# Minibinder mutations at an interface with 5-formyltetrahydrofolate cyclo-ligase

## The starting design

The target is 5-formyltetrahydrofolate cyclo-ligase from Actinomycetes, possibly a single domain of it, and the binder is a 71-residue helical protein. All structures and binding effects described here are computed, and none is measured.

Target sequence: MTAESKAAWRARFRRGRAQMSLQARTEAAAALTAVLAESDLGETVAAYVPVGTEPGFVLDREVLLPVTPPEPGPLDWAWSGSLVPGPFGLLEPAGPRLGADAVSSASTVLLPALGCSRAGVRLGRGAGYYDRSLRPGPRLIAVVYDEELVDWLPSEPTDVPVHAAVTPAGLVAF

Starting binder sequence: QALTEEEKEKIKQIILDVYKERGVKIDEKEVQRFHVVMIALLTGGPFDPEEAKKSFLIVFNPYIEQKEKKR

This is the structural model for those sequences.
Amino acid sequence: MTAESKAAWRARFRRGRAQMSLQARTEAAAALTAVLAESDLGETVAAYVPVGTEPGFVLDREVLLPVTPPEPGPLDWAWSGSLVPGPFGLLEPAGPRLGADAVSSASTVLLPALGCSRAGVRLGRGAGYYDRSLRPGPRLIAVVYDEELVDWLPSEPTDVPVHAAVTPAGLVAF
Amino acid sequence: QALTEEEKEKIKQIILDVYKERGVKIDEKEVQRFHVVMIALLTGGPFDPEEAKKSFLIVFNPYIEQKEKKR
Repeated sequence: MTAESKAAWRARFRRGRAQMSLQARTEAAAALTAVLAESDLGETVAAYVPVGTEPGFVLDREVLLPVTPPEPGPLDWAWSGSLVPGPFGLLEPAGPRLGADAVSSASTVLLPALGCSRAGVRLGRGAGYYDRSLRPGPRLIAVVYDEELVDWLPSEPTDVPVHAAVTPAGLVAF
Repeated sequence: QALTEEEKEKIKQIILDVYKERGVKIDEKEVQRFHVVMIALLTGGPFDPEEAKKSFLIVFNPYIEQKEKKR
């Protein structure tokens, strides 16, 4: 059995996403949307704006969205609404910034990930923004494709584990 | 492979045209929200407006139907 690095796992998941057809991505987005609609996410949900090859999904509610700070540090948060270009060319909410601690009052945080293990290891893009930003309290759910929920992934002591993953096939608690 | 600005504008127009065709109102916040999801879905392959419209309907038709019931 060969243990692989985070970089090797990221490359594997990225290759898998690059080979998905539009039909497969569309079916996954519809399925994720249905799973999330059937899930009890609680009163306050934090989520993100899917970009690039990230799994698409729709929530029929206002959510807290991350705002990238101009200086290194934890993410800021704002209620969804109108989206405007942010400092990295990605869309961000236009409304008032609530502070880094606002996420602590969420019931659920939906997190972007390239992969997730059944032991709760989330494999992100490697910038560490979420690991520096998450707070105790909310249920943490990684959003990944079916093939990206695996038995094992490498982790570091500073990584924040997640409580569940949601895939097109369903919500899987750990 | 990123979508061009022309392709992104065509996606927005697809959303608007579907809502107009169905006689259902959509506000700018909703258009923007759906547009972002559509960009994520369509990134990474060749852009085809007919396939884009089919994808839009597969994912978003329940929201359109919900509004049709309320008018």

Binder helices 2 and 3 form the interface. On helix 2, L41 packs against target R25 and A29 and hydrogen-bonds to R25 through its backbone, while L42 rests on target L22. Binder K29 and V36 meet target G81 and V49, respectively, and binder Q32 both packs on target L83 and hydrogen-bonds to its backbone.

On helix 3, S55 hydrogen-bonds to target T26, which also touches binder I58. Binder V59 covers target A29 and A30. Binder F60 and Y63 lie against target loop residue V58, with Y63 extending to target D60.

Each candidate is made from, and compared with, the best design so far, called the parent sequence.

## The target helix around R25 and T26

The first candidate, A40N with L41D, is expected to be a much weaker binder. Binder A40 originally grazes target R25 and the loop around P50, and L41 packs on target R25 and A29. The candidate has no reliable pose, so its contacts are unknown. Placing polar and charged groups in this close-packed patch plausibly costs too much desolvation.

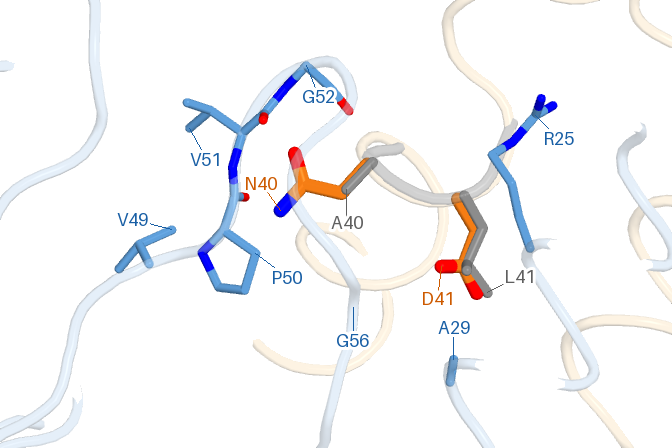
A40N and L41D, laid onto the earlier pose near target R25, A29 and P50, with old side chains gray, new ones orange and target residues blue. Here and below, any dashes link polar atoms that lie close in one sampled model; the text goes by what most predictions agree on, which may be fewer bonds.

With A40L and E51F, the binder is expected to be weaker. Binder L40 reaches target P50, V51 and G52 and makes a backbone hydrogen bond to R25, while binder F51 packs on target L22 and Q23. However, binder L41 loses its own bond to R25 and L42 leaves L22. The larger side chains seem to displace existing contacts as they add new ones.

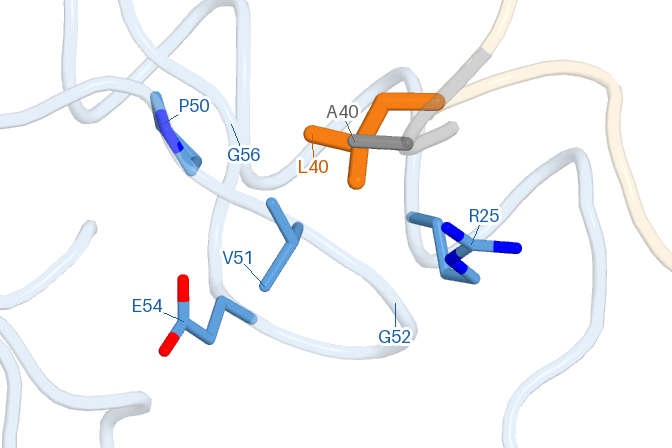
A40L beside target R25, P50, V51 and G52.

Combining L41F and S55N gives what is expected to be a much weaker binder. No dependable pose remains to replace the one in which binder L41 packs on the target helix and S55 hydrogen-bonds to target T26. Phenylalanine is still hydrophobic, so its bulk may be the difficulty, although the longer asparagine could also contribute.

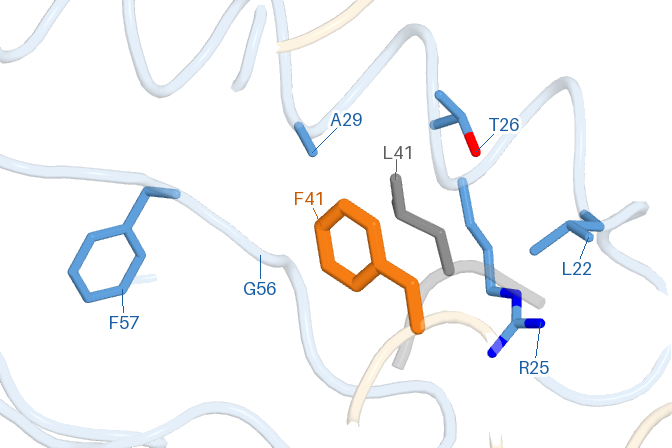
L41F among target L22, R25, T26 and A29.

The A40M, L42A candidate is also expected to bind much more weakly. Methionine extends to target P50, V51 and G56, with a backbone hydrogen bond to R25. Alanine no longer reaches target L22, and binder S55 stops packing on target T26. Extra loop contact apparently does not compensate for a looser hold on the helix.

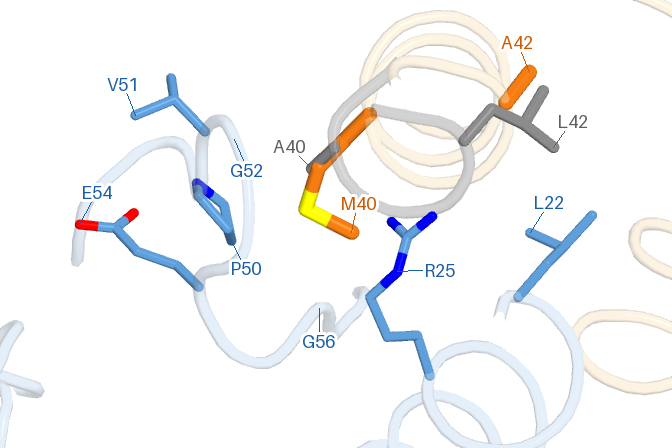
A40M and L42A near target L22, R25, P50 and V51.

L41I paired with S55G is expected to make a weaker binder. Isoleucine preserves the leucine's contacts and adds target T26, and binder V37 gains target F57. Glycine, however, gives up the hydrogen bond to T26 and hardly touches that residue. The missing hydroxyl and glycine's low helix propensity are plausible causes, but the two mutations are not separated.

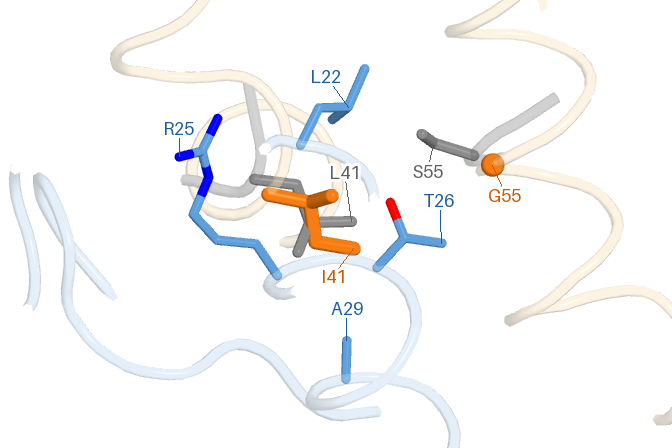
L41I and S55G against target R25, T26 and A29.

## Binder helix 3 and its neighbors

The candidate carrying K12L and Y63F is expected to be a stronger binder and becomes the parent sequence. Binder position 12, on helix 1, has no steady target contact either way. F63 keeps the tyrosine's packing on target V58 and D60 and adds target T33. Binder V36 also gains target L91, and binder V59 gains target T26. A ring without a hydroxyl may settle better into this patch, though K12L could help indirectly through the fold.

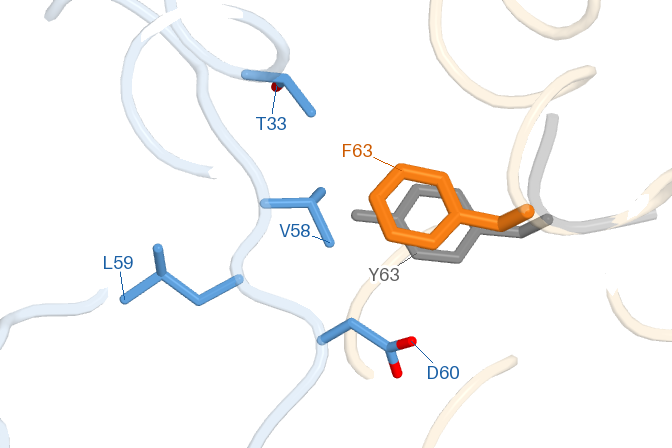
Y63F beside target T33, V58 and D60.

Introducing Q32L and V59S is expected to yield a much weaker binder. L32 touches target S82 but loses both the packing and the hydrogen bond at L83. Binder S59 exchanges packing on target T26, A29 and A30 for a hydrogen bond to the T26 backbone. Binder F63 also leaves target D60. A new salt bridge from binder K29 to target E62 seems insufficient to offset the lost packing.

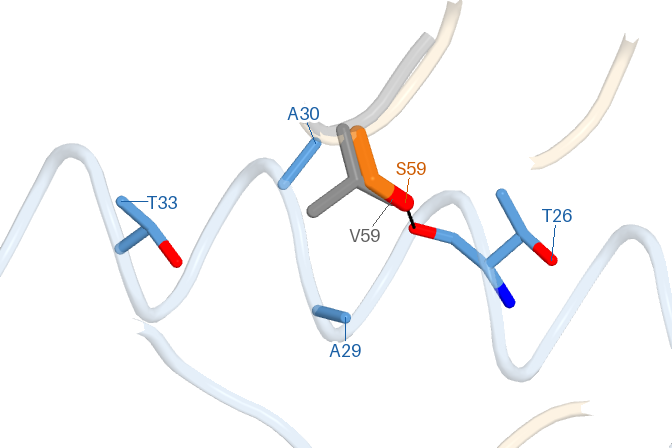
V59S facing target T26, A29 and A30.

For L41Y with I58L, the expectation is a much weaker binder. The parent packs L41 on target R25 and A29 and its I58 on target T26, whereas the candidate finds no convincing pose. Together with L41F, this suggests that an aromatic ring fits poorly at position 41, although each accompanies a second mutation.

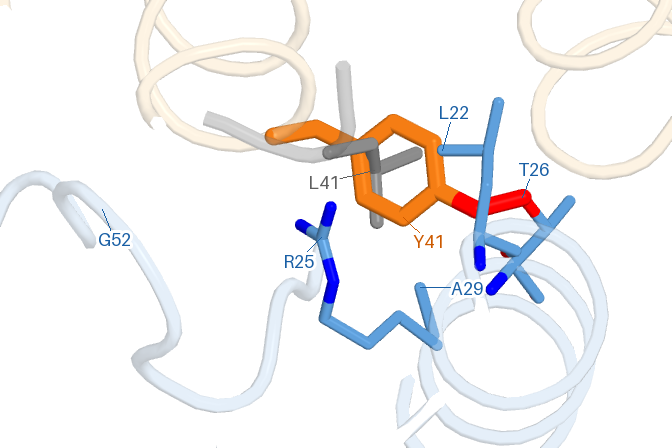
L41Y near target R25, T26 and A29.

K20E and I64M together are expected to give a stronger binder, and both are carried into the parent sequence. Neither binder position contacts the target steadily, before or after. Elsewhere, binder Q32 and R33 gain hydrogen bonds to the backbones of target G81 and L59, respectively, and L41 adds packing on target T26. Binder V59 loosens from target T26, A29 and A30. The effect is presumably indirect, perhaps through helix packing or overall charge, and the contacts do not identify its source.

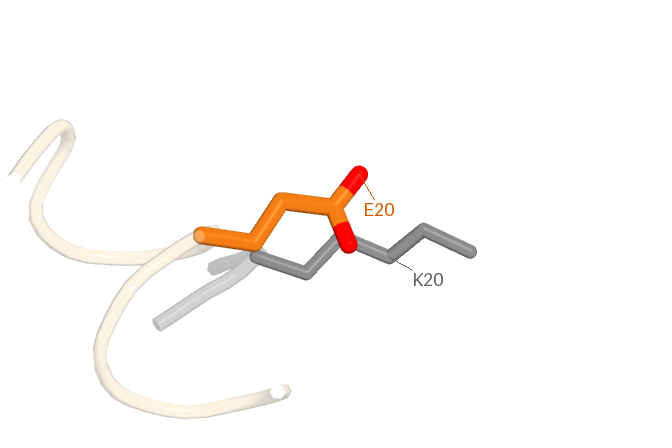
K20E, with no target residue close enough to be drawn.

## The target loops around V58

The F34V, V36F candidate is expected to be a much weaker binder. Shortening binder F34 nearly removes its contact with target V58, while F36 packs on target L83 and L91, which the valine only brushes. Binder Q32 loses its packing on L83 and its bond to target G81, and binder Q66 loses a hydrogen bond to target E38. New polar contacts with target D60 and R61 do not make up the difference. The ring at 36 may crowd Q32 aside.

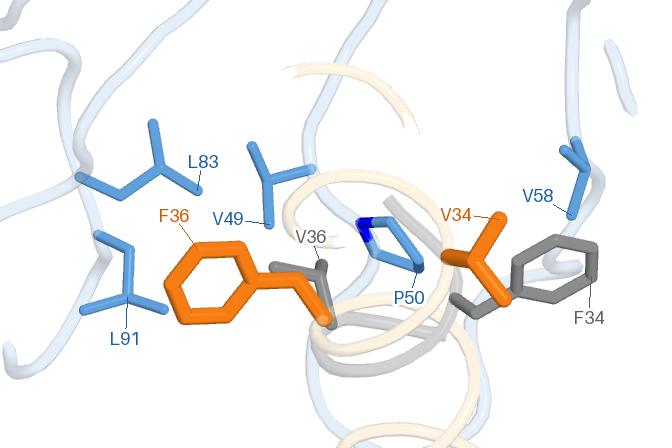
V36F and F34V with target V58, L83 and L91.

With Q32I and K67Q, predicted binding is about unchanged, and the parent sequence is retained. Isoleucine cannot make the glutamine's hydrogen bonds to target G81 and L83, but it still packs on L83, now joined by binder V36. Binder Q67 keeps the lysine's packing on target D60 and adds a hydrogen bond. The bonds from Q32 therefore appear dispensable, at least alongside these gains.

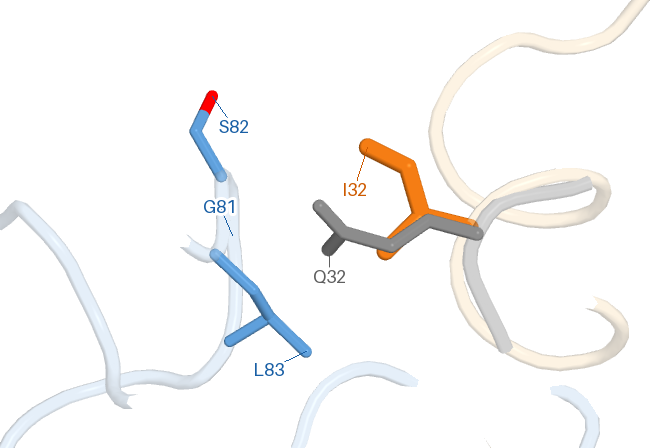
Q32I next to target G81, S82 and L83.

A much weaker binder is expected from V59K and F63L, and no pose can be trusted. In the parent, binder V59 lies loosely over target A29, A30 and their neighbors, while F63 packs on target V58 and D60. Lysine may be too long and charged for the first site, and leucine may cover the second less well than a ring.

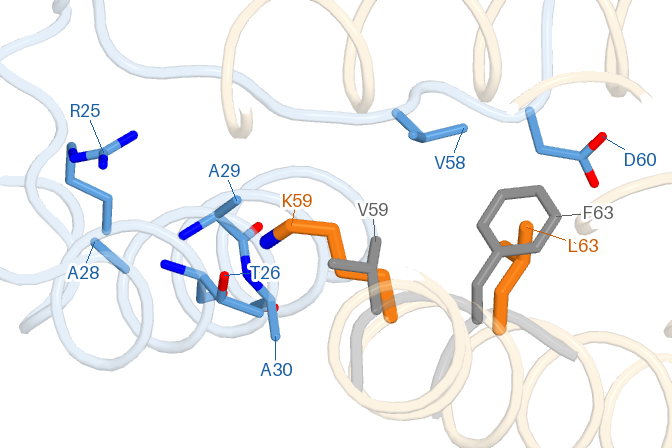
V59K and F63L, laid onto the earlier pose near target A29, A30, V58 and D60.

V37N with I58Q is likewise expected to be a much weaker binder. Binder N37 keeps target V58 and hydrogen-bonds to the backbone of target F57, but no longer packs on G56. Binder Q58 still touches target T26. Binder Q32 loses packing on target L83, L41 leaves target A29, and binder K29 replaces R33 in the salt bridge to target E62. Polar amides seem poor substitutes for these branched hydrophobic side chains.

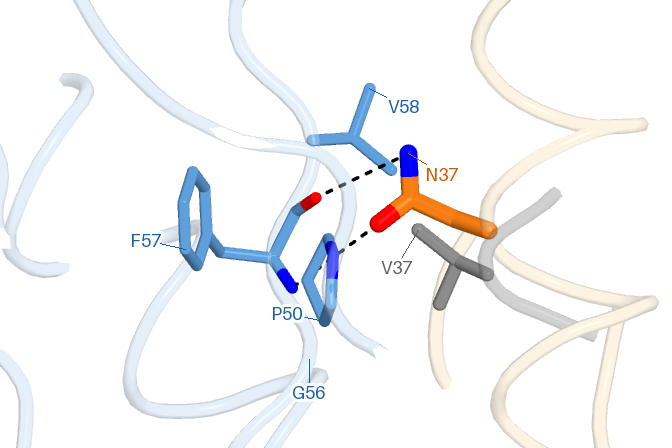
V37N beside target G56, F57 and V58.

The pair F34L and V37F is expected to produce a weaker binder. Binder L34 maintains packing on target V58, and F37 adds target A29 and F57 to the valine's contacts. Binder L41 shifts from A29 toward target L22, and hydrogen bonds from S55 to target T26 and from Q32 to target G81 disappear. The new ring may take space that L41 otherwise uses.

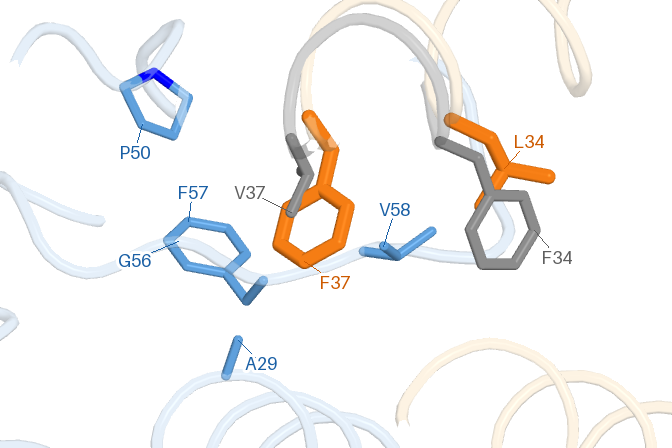
V37F and F34L among target A29, G56, F57 and V58.

K10E and R33K leave expected binding essentially the same, so neither is adopted. Binder position 10 stays out of steady contact. Binder K33 reproduces the arginine's salt bridge to target E62 and hydrogen bond to the target L59 backbone, and adds packing on target V58 and a bond to the R61 backbone. Either long, positive side chain appears to suit this acidic loop.

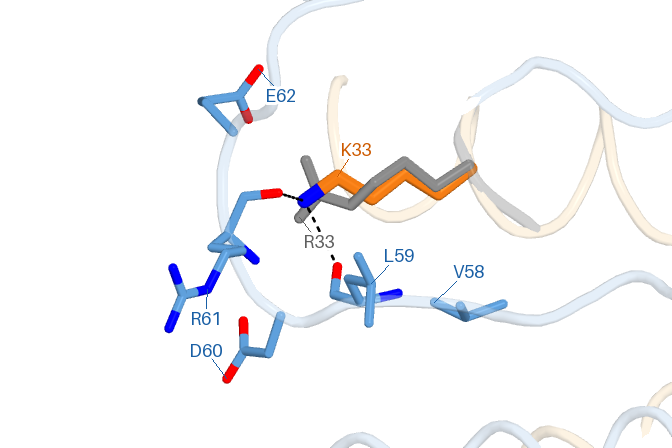
R33K alongside target V58, L59, R61 and E62.

## The target segment from G81 to L83

The Q32L, F63N candidate is expected to be a much weaker binder. It adopts a different pose, in which neither new residue touches the target steadily. Binder Q32's hold on target G81 to L83 and F63's packing on target V58 and D60 both vanish. Weakening two separate anchors may explain the rearrangement.

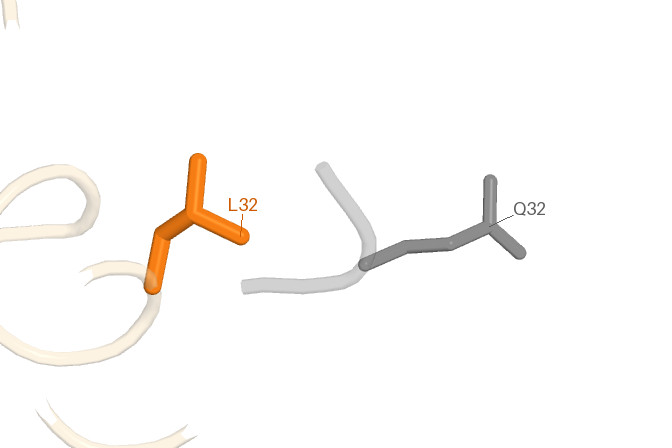
Q32L, with the old binder laid onto the new pose and no target residue close enough to be drawn.

With Q32R and L42H, the binder is again expected to be much weaker. R32 barely reaches target L83 and makes neither of the glutamine's hydrogen bonds, while H42 still packs on target L22. Binder V37 leaves target V58, L41 leaves target A29, and binder R33 loses its bond to target L59. Arginine may fit poorly here, and histidine is a less hydrophobic partner for L22.

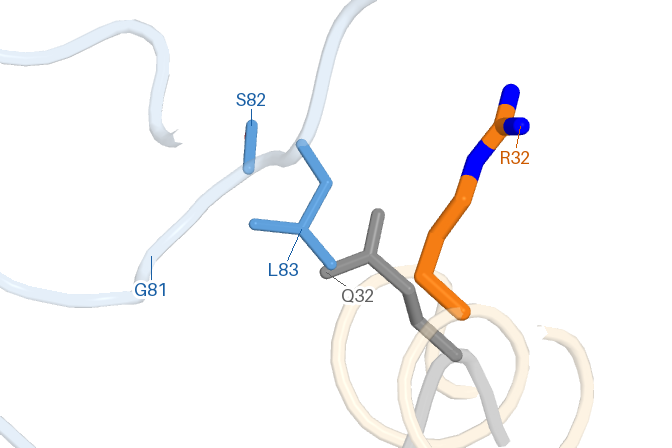
Q32R near target G81, S82 and L83.

Q32E combined with S55T is expected to give a much weaker binder. E32 retains packing on target S82 and a hydrogen bond to the L83 backbone, but loses the packing on L83 and the bond to G81. T55 touches target T26 without hydrogen-bonding to it. Binder R33 also releases target L59 and E62. Both mutations look conservative, but added charge at one site and branching at the other may disturb closely fitted contacts.

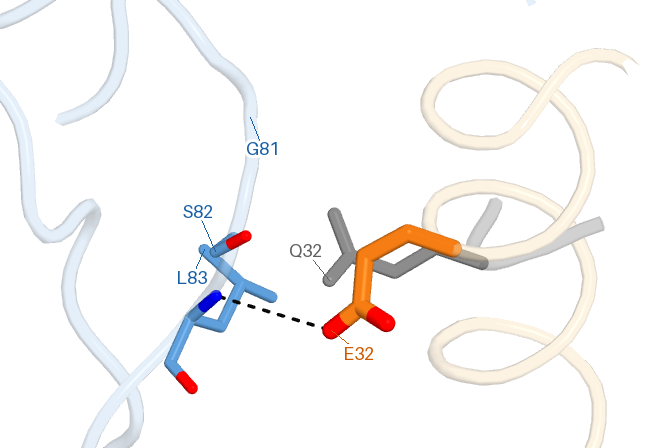
Q32E against target G81, S82 and L83.

## The resulting complex

The best design carries K12L, K20E, Y63F and I64M. It is expected to be a much stronger binder than the starting design, and its interface is modelled with confidence. Of the mutated residues, only F63 contacts the target steadily.

Final binder sequence: QALTEEEKEKILQIILDVYEERGVKIDEKEVQRFHVVMIALLTGGPFDPEEAKKSFLIVFNPFMEQKEKKR

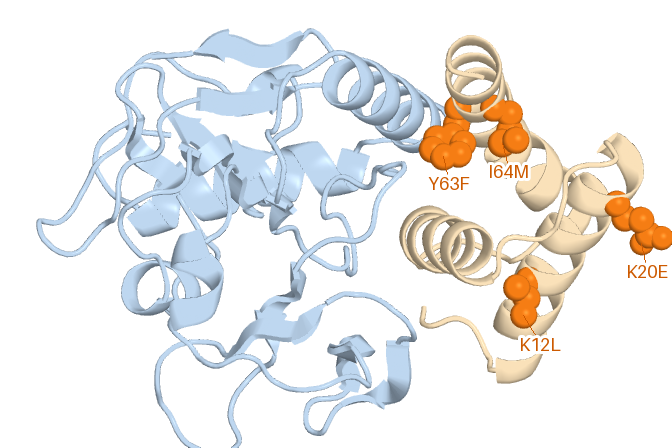
The whole final complex, with the target pale blue, the binder pale orange and side chains that differ from the start as orange spheres.

## What the target wants from a binder

Because the mutations come in pairs, preferences at single positions remain inferences. Against the target helix, the predictions favor leucine at binder 41 for R25, T26 and A29, and leucine at 42 for L22. They also favor serine at 55 to hydrogen-bond with target T26, isoleucine at 58 to pack on it, and a small alanine at 40 beside target P50.

Around target V58, the favored binder side chains are phenylalanine at 34 and 63 and valine at 37. Binder 33 suits arginine or lysine, which pairs with target E62. At binder 32, glutamine and isoleucine are both accommodated, and packing on target L83 tracks the outcomes better than hydrogen bonding does.

The predictions disfavor aromatic or acidic residues at binder 41, extra bulk at 36, 37 and 40, polar replacements at 37, 58 and 59, leucine or charged residues at 32, and loss of the ring at 63. Overall, they favor preserving the fit of these anchors over adding contacts that displace them, while leaving room for useful changes away from the interface.